Side-chain substitutions in an antibody Fv modelled against DsrE

A surface rich in lysine, asparagine and acidic residues poses a chemical problem for a binder. Water already satisfies these groups, so burying them is costly unless the binder supplies new partners, and the nonpolar surface lies scattered among them. The bacterial sulfur reduction protein DsrE presents such a site, spread over helices, strands and loops. Every structure and effect on binding described here comes from computation rather than experiment.

The target sequence is: MDKTLAFIITKDKHINYIVGLVSAAAKKNYDIKIFIMDRGVFLTENDKFISIIKKNNIGNVSVCEYSCNVNGVSSRTKEFNYASQFENAKMINKLKKHDRIVLF

The starting antibody Fv is: VH: EVQLLESGGGLVQPGGSLRLSCAASGFTFRRFDMSWVRQAPGKGLEWVSTINSNGNLTYDAESVKGRFTISRDNSKNTLYLQMNSLRAEDTAVYYCAKLGSGWFVSSEFENAAPWGQGTLVTVSS VL: QSALTQPRSVSGSPGQSVTISCTGTRSDIEELEDVSWYQQHPGKAPKVIIYDDSERPSGVPDRFSGSKSGNTASLTISGLQAEDEADYYCSADLDKRWLFGGGTKVTVL

Predicted starting complex, target first:
Amino acid sequence: MDKTLAFIITKDKHINYIVGLVSAAAKKNYDIKIFIMDRGVFLTENDKFISIIKKNNIGNVSVCEYSCNVNGVSSRTKEFNYASQFENAKMINKLKKHDRIVLF
Amino acid sequence: EVQLLESGGGLVQPGGSLRLSCAASGFTFRRFDMSWVRQAPGKGLEWVSTINSNGNLTYDAESVKGRFTISRDNSKNTLYLQMNSLRAEDTAVYYCAKLGSGWFVSSEFENAAPWGQGTLVTVSS
Amino acid sequence: QSALTQPRSVSGSPGQSVTISCTGTRSDIEELEDVSWYQQHPGKAPKVIIYDDSERPSGVPDRFSGSKSGNTASLTISGLQAEDEADYYCSADLDKRWLFGGGTKVTVL
């Protein structure tokens, strides 16, 4: 069984908890996928979150571009993949039924 | 342009060791699982090992488990294969490859899935 | 031997179509996932011609098409040309452990 943790982040709250869980998962040999949508897109402007992504070499962070536009988040960070709703839906559909999902 | 360039092959005696390297360019290396695939002379393609995007998970073919170690350095865009306890049946061209479509990729980067030219490993007594 | 079964060879005349099958026959393979097809000319590295079951990389002619149903994938080469004479391999993902077919030699008559 794969040790995949998919973090789906839809809110801009609980940043310290999110950072703590992502960091712990990276150190415990989990394959981390991060999807950011809705108001969660404000996290992409948070220096603490960006720092933990860089520090742990997490490459699979996808951000809903539509959510960014709706919430007025215009900044772009090279560490993140900014994708359309269609592209994000394709990525989410690739999650297998035995993958673990953590929703915020 | 996406490129993968293998190096480190050579002639080695059974029981010896080699370390292969693969330099990657033209795509966001840290986003993708990376693999080694080998091809013995006159034979087909054989999967050897895979490492996930951030480098904390590895998967090895049974024929190489315990002898080969895949690793990566995302800051250098480089994939490695440490090969120990080499056997005659490990003789092959070793390719660095991005297998599969990936999870979080734009369609442009998913279209760029080249193989390198390979590096020859010869294990001969 | 190979976890994915391919015919050893197929042949066709210029302008015709050929189809190569790729079947996962082991009991733990219910459906092929993330199927890719590779073309290899003698002495050359493999080249990806189909990925993600049916997607064609930029620069690959549209006469190459891929499809997948259950545990079987197919590569079709329409409008066969002399340069299509090569070995063709399929691959599929089984929980990050990749499966390869034994290869198919395509001969252009």
């Amino acid at each position: 069984m794969d040790k995949t943790l998919a973090f789906i982040i839809t809110k801009d709250k609980h940043i310290n908890y999110i950072v703590g869980l992502v960091s712990a998962a990276a150190k415990k040999n989990y394959d981390i996928k991060i999807f950011i949508m809705d108001r969660g897109v404000f996290l992409t402007e948070n220096d603490k979150f960006i720092s933990i992504i860089k520090k742990n070499n997490i490459g699979n962070v996808s951000v809903c571009e539509y959510s960014c536009n709706v919430n007025g988040v215009s900044s772009r960070t090279k560490e993140f993949n900014y994708a359309s709703q269609f592209e994000n839906a394709k990525m989410i559909n690739k999650l297998k039924k035995h993958d673990r999902i953590v929703l915020f | 342009e996406v490129q993968l360039l293998e190096s480190g092959g050579g002639l080695v005696q059974p029981g010896g060791s080699l370390r292969l390297s693969c330099a990657a360019s033209g795509f966001t290396f840290r986003r993708f699982d990376m693999s080694w695939v080998r091809q013995a002379p006159g034979k087909g393609l054989e999967w050897v090992s895979t490492i996930n995007s951030n480098g904390n998970l590895t998967y090895d073919a049974e024929s190489v488990k315990g002898r080969f170690t895949i690793s990566r350095d995302n800051s250098k865009n480089t994939l490695y294969l440490q090969m120990n306890s080499l056997r005659a049946e490990d003789t092959a061209v070793y390719y660095c490859a991005k297998l599969g479509s990936g999870w979080f990729v734009s369609s442009e980067f998913e279209n760029a899935a080249p193989w390198g030219q390979g590096t020859l490993v010869t294990v001969s007594s | 031997q190979s976890a994915l079964t391919q015919p050893r060879s197929v042949s066709g005349s210029p302008g015709q179509s050929v189809t190569i099958s790729c079947t996962g026959t082991r009991s733990d393979i219910e459906e092929l996932e993330d199927v890719s097809w590779y073309q290899q000319h003698p002495g050359k590295a493999p080249k990806v011609i189909i990925y993600d079951d049916s997607e064609r990389p930029s620069g690959v002619p549209d006469r190459f098409s891929g499809s997948k149903s259950g545990n079987t994938a197919s590569l079709t080469i329409s409008g066969l040309q002399a340069e299509d004479e090569a070995d063709y391999y399929c691959s599929a993902d089984l929980d990050k452990r990749w499966l390869f077919g034994g290869g198919t030699k395509v001969t252009v008559l």

Numbering runs sequentially along each chain. Binder residues are marked VH or VL, and unmarked residues belong to the target. Each design is built on and compared with the template, the best design so far.

In the starting model, CDR-H1 reaches the stretch from Lys78 to Asn81, while CDR-H2 meets Ala26 to Asp31, Asn57 and Asn60. CDR-H3 lies against the strand residues Lys33 and Ser62 and the region from Met91 to Leu95. VL Glu33 forms a salt bridge with Lys96.

The first design combines VH N52H, W103I and F104Q, and is predicted to be strongly deleterious. In the template, VH Asn52 hydrogen-bonds to Asp31, VH Trp103 rests against Lys33, Lys94 and Leu95, and VH Phe104 covers Asn60, Ser62 and Met91. The variant has no reliable bound model. Losing two aromatic rings and altering a hydrogen-bond partner could each contribute.

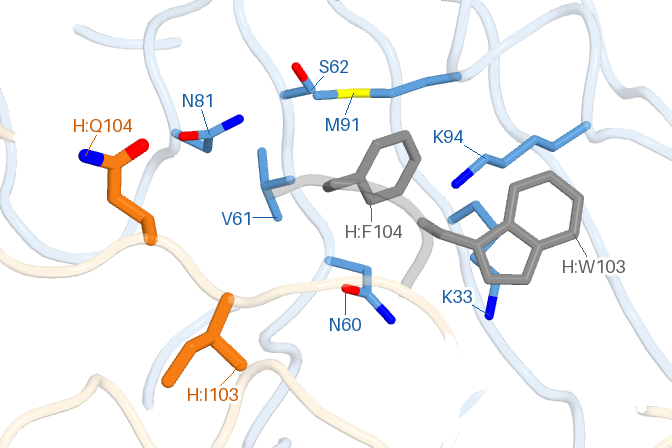
VH W103I and F104Q are laid onto the template's pose near Lys33, Asn60, Met91 and Lys94, with old side chains gray, new ones orange and target residues blue. Each close-up shows one of several predicted models, with close polar atoms joined by dashes; the discussion ignores those that don't recur across predictions.

VH L57K and G102P, together with VL W98M, are also predicted to be highly deleterious. VH Leu57 ordinarily lies against Asn29 and Asp31, the backbone of VH Gly102 hydrogen-bonds to Lys94, and VL Trp98 has no consistent target contact. Proline restricts the backbone and may distort CDR-H3, but this remains conjecture because the variant cannot be placed with confidence.

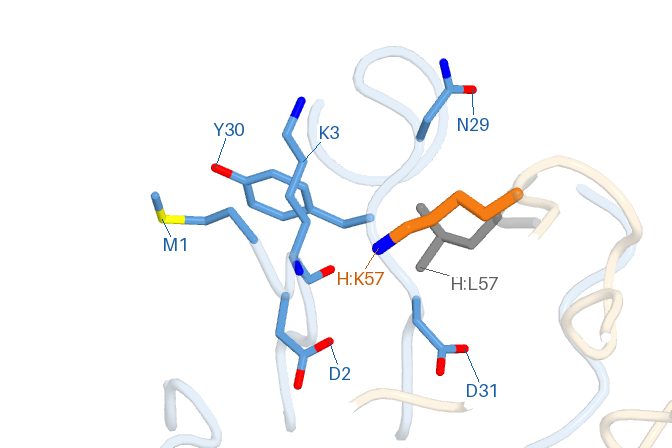
VH L57K is shown beside Lys3, Asn29, Tyr30 and Asp31.

For VH N56G, G102P and W103F, the prediction is again strongly deleterious. Glycine removes the side chain with which VH Asn56 bonds to the backbone of Ala26 and Tyr30, and phenylalanine offers less surface than tryptophan. No dependable pose emerges. Proline at VH 102 recurs, but never alone, so its share of the loss is unknown.

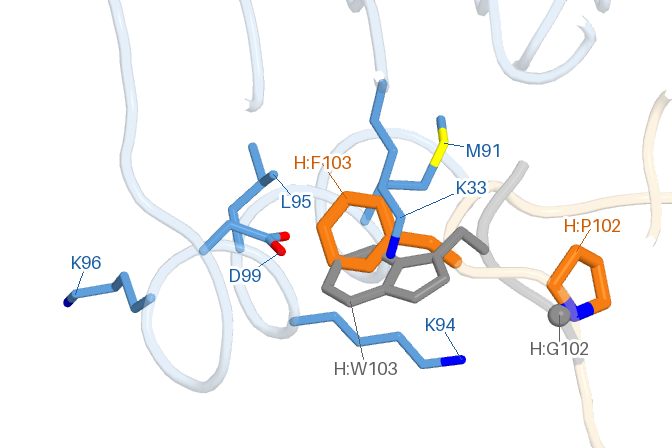
VH W103F and G102P appear with Lys33, Met91, Lys94 and Leu95.

Combining VH L57F with VL D52I and D95E is predicted to be deleterious. In the template, VL Asp52 only grazes Lys94, and VL Asp95 is at the fringe of Asp2 and Lys96. A rigid ring may fit poorly where VH Leu57 sits, although the uncertain pose leaves all three substitutions under suspicion.

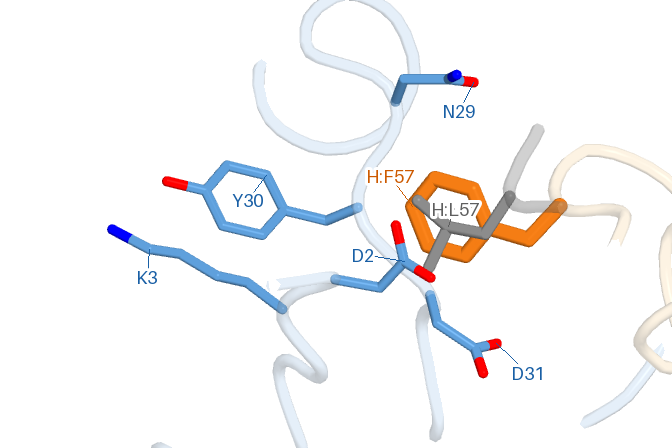
VH L57F is drawn near Lys3, Asn29 and Asp31.

VH L57E on its own has a large deleterious effect in the prediction. The leucine's contact with Asn29 and Asp31 gives way to a complex that cannot be modelled reliably. Here the loss belongs to a single position. A reasonable inference is that glutamate both removes nonpolar packing and brings negative charge close to Asp31.

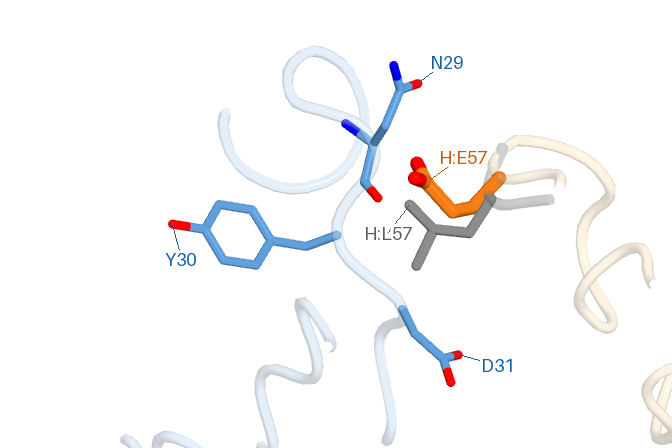
VH L57E is shown with Asn29, Tyr30 and Asp31.

The pair VH N56D and L57N is likewise predicted to be severely deleterious, and its pose is uncertain. Asparagine at VH 56 can donate hydrogen bonds to backbone carbonyls, whereas ionized aspartate cannot. Its neighbor simultaneously trades a hydrocarbon for an amide, so either substitution might account for the result.

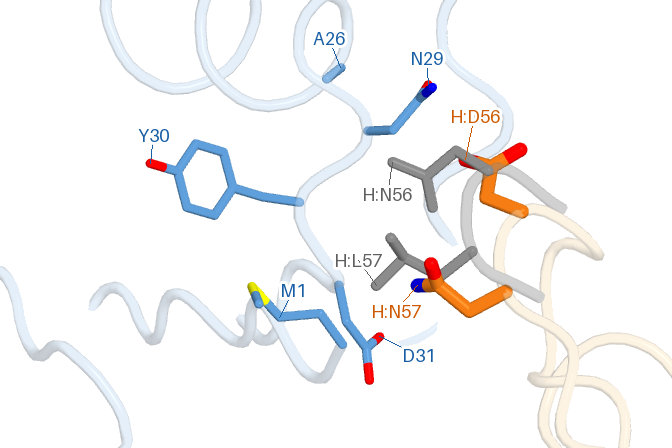
VH L57N and N56D are drawn near Ala26, Asn29, Tyr30 and Asp31.

VH R31N is predicted to be neutral. The arginine packs against Asn81 and hydrogen-bonds to it and to the Phe80 backbone, while the shorter asparagine only brushes Gly59, Asn60 and Asn81. Elsewhere, VH Asn54 and VH Trp103 gain bonds to the backbone of Gly59 and Met91, respectively, perhaps offsetting the loss. The starting design remains the template.

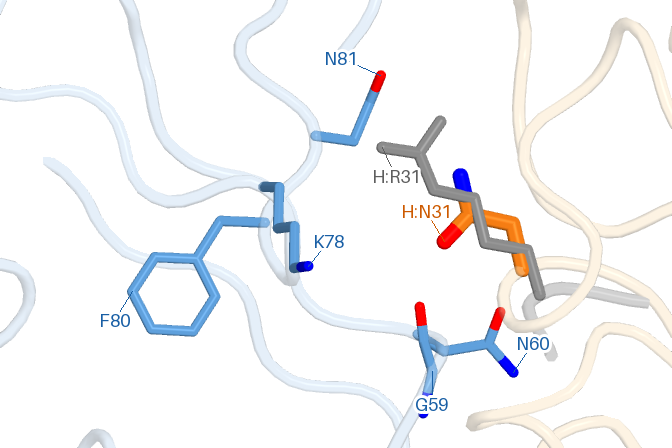
VH R31N appears beside Gly59, Asn60, Phe80 and Asn81.

Together, VH S101T and F104I are predicted to be beneficial. Threonine gives up the serine's hydrogen bond to Lys94, while isoleucine keeps the ring's contacts with Asn60, Ser62 and Met91 and adds Asn81. VH Trp103 now touches Ile34 and bonds to the Met91 backbone, and VH Arg31 exchanges its bond to the Phe80 backbone for one from its own backbone to Asn60. The smaller side chain may let CDR-H3 settle more closely, though neither substitution is tested alone. Both enter the template.

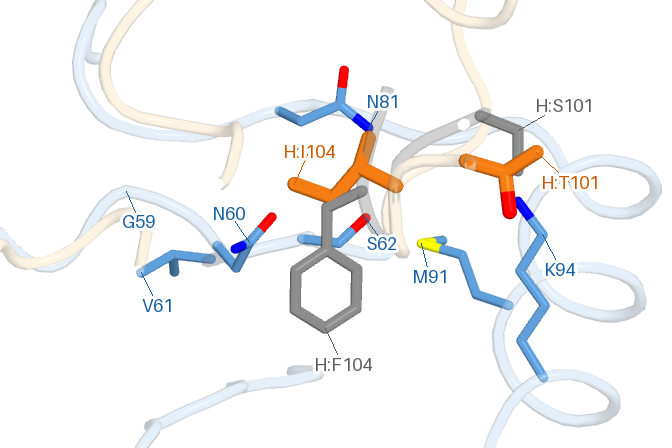
VH F104I and S101T are shown with Asn60, Ser62, Asn81, Met91 and Lys94.

A deleterious effect is predicted for VH G102I. The backbone bond to Lys94 survives, but the added side chain finds no partner. VH Asn54 gains contact with Asn57, and VH Arg31 loses its bond to Asn60. These shifts explain little. Glycine may permit a loop conformation that isoleucine, like proline, adopts poorly.

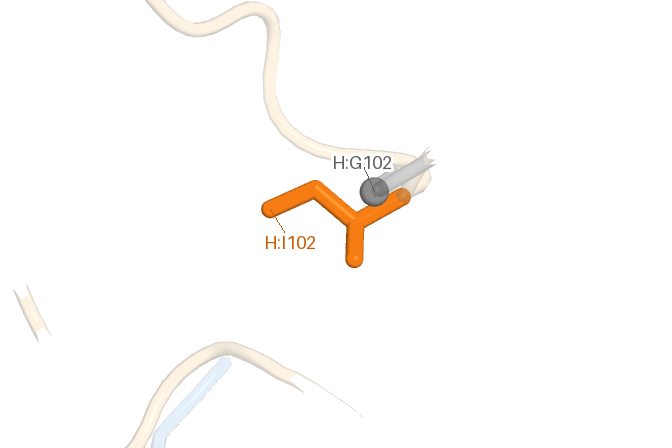
VH G102I is shown with no target residue near enough to be drawn.

VH R31Q with VL K96W and R97K is predicted to be beneficial. VH Gln31 retains the backbone bond to Asn60 but no longer packs against Asn81. VL Lys96, which in the current template forms a salt bridge with Asp31, becomes a tryptophan lying against that residue. Neither side chain at VL 97 makes a lasting contact, and VH Asn56 regains a bond to the Ala26 backbone. Broad ring contact may be worth more than an exposed ion pair, but the gain belongs to the group, and all three substitutions are carried forward.

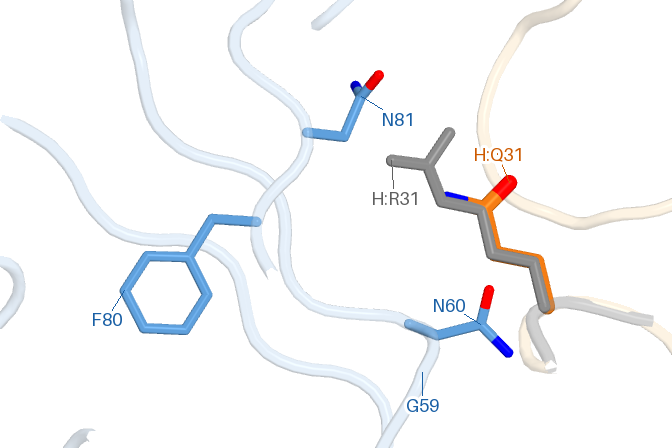
VH R31Q is drawn near Gly59, Asn60, Phe80 and Asn81.

The prediction for VH L57P with VL E33Y is strongly deleterious. Proline removes the leucine's reach toward Asn29 and Asp31 and constrains CDR-H2, while tyrosine cannot reproduce the salt bridge to Lys96. With no trustworthy pose, these costs cannot be separated.

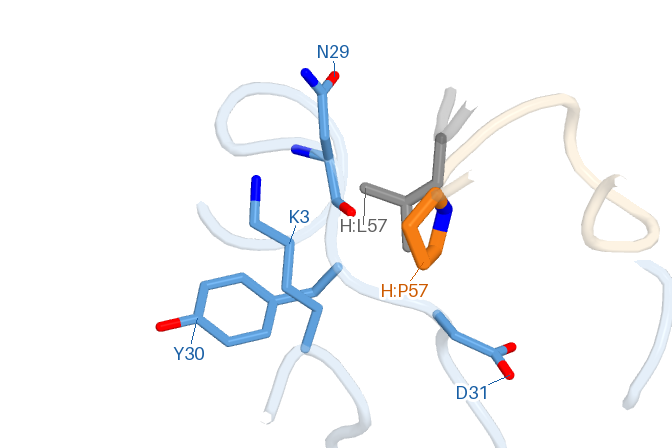
VH L57P appears with Lys3, Asn29, Tyr30 and Asp31.

VH R30F and I104R, joined by VL W96H, are predicted to be highly deleterious. VH Phe30 still touches Gly59 and Glu79 but lacks the arginine's bonds to the backbone of Lys78 and Glu79. VH Arg104 bonds to Asn81 and the Gly59 backbone, yet abandons Asn60, Ser62 and Met91. VL His96 loses contact with Asp31. VH Gln31 shifts toward Gly59 and Glu79, both it and VH Ser53 release Asn60, and VH Trp103 leaves Ile34. The new hydrogen bonds apparently cannot repay such widespread losses.

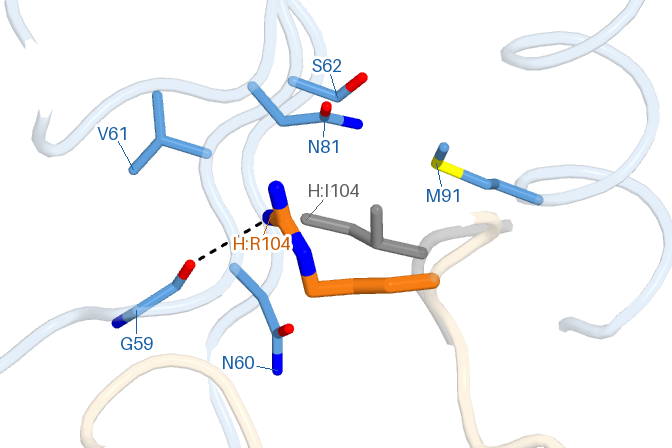
VH I104R is shown among Gly59, Asn60, Ser62, Asn81 and Met91.

The single substitution VH N54M is predicted to be beneficial. Asparagine only skims the surrounding residues, whereas methionine packs against Ala26, Asp31, Ile32, Asn57 and Ile58. Its long, flexible side chain probably fills a partly nonpolar recess. VH Val105 also gains contact with Met91, while VH Arg30 stops packing against Glu79. This design becomes the template.

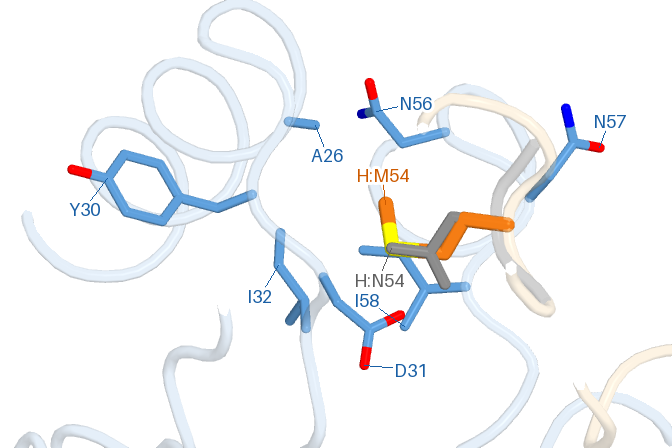
VH N54M is drawn with Ala26, Asp31, Ile32, Asn57 and Ile58.

VH N56Y is predicted to be deleterious. Tyrosine keeps the contact with Asn29 and the bond to the Tyr30 backbone, and also packs against Tyr30. However, the bond to the Ala26 backbone disappears, as does the contact of VH Met54 with Ala26. The compact amide seems better suited to bridging two backbone sites.

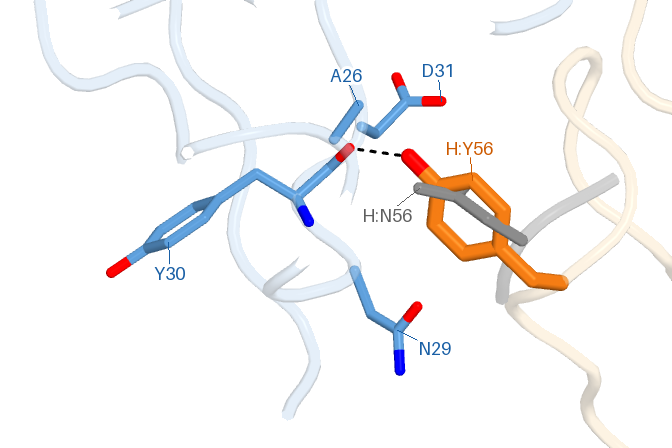
VH N56Y appears beside Ala26, Asn29, Tyr30 and Asp31.

For VH L57H, the predicted effect is deleterious. Leucine here touches Lys3, Asn29 and Asp31, while histidine packs against Asp2, Lys3 and Asp31 and bonds to the Asn29 backbone. Meanwhile VH Met54 and VH Asn56 both lose Ala26, and VH Trp103 loses Ile34. The ring appears to gain local contacts at the expense of the wider fit.

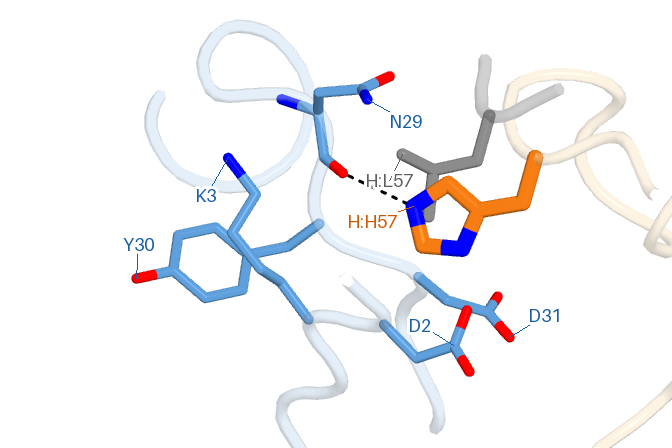
VH L57H is shown with Asp2, Lys3, Asn29 and Asp31.

The best design overall carries VH R31Q, N54M, S101T and F104I with VL K96W and R97K. It has a confidently modelled interface and is predicted to bind far better than the starting Fv.

Its sequence is: VH: EVQLLESGGGLVQPGGSLRLSCAASGFTFRQFDMSWVRQAPGKGLEWVSTINSMGNLTYDAESVKGRFTISRDNSKNTLYLQMNSLRAEDTAVYYCAKLGTGWIVSSEFENAAPWGQGTLVTVSS VL: QSALTQPRSVSGSPGQSVTISCTGTRSDIEELEDVSWYQQHPGKAPKVIIYDDSERPSGVPDRFSGSKSGNTASLTISGLQAEDEADYYCSADLDWKWLFGGGTKVTVL

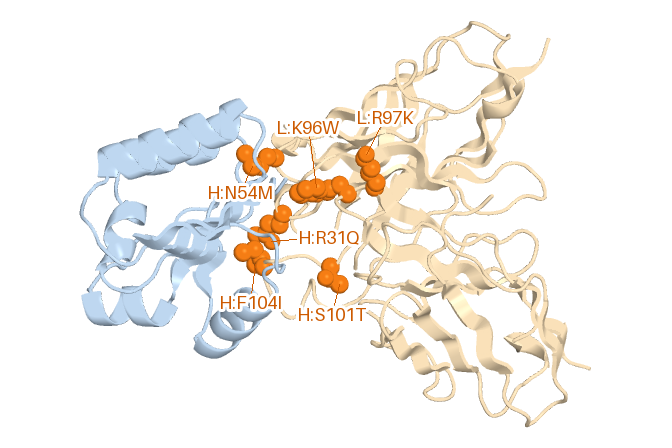
The final complex is shown with the target pale blue, the binder pale orange and the substituted side chains as orange spheres.

On this target, the predictions favor fitted nonpolar side chains supported by hydrogen bonds to the backbone. The clearest evidence is in CDR-H2: methionine at VH 54 to reach Ala26, Ile32 and Ile58, asparagine at VH 56 to bridge Ala26 and Tyr30, and leucine at VH 57 against Lys3, Asn29 and Asp31. In CDR-H3, glycine is preferred at VH 102. Combined substitutions give less direct support to tryptophan at VH 103 between Lys33 and Met91, isoleucine at VH 104 over Asn60 and Ser62, tryptophan at VL 96 against Asp31, and arginine at VH 30 bonding to the Lys78 backbone. VH 31 tolerates a smaller amide. The predictions argue against glutamate or histidine at VH 57, tyrosine at VH 56, isoleucine at VH 102, and any new polar contact that costs the surrounding packing.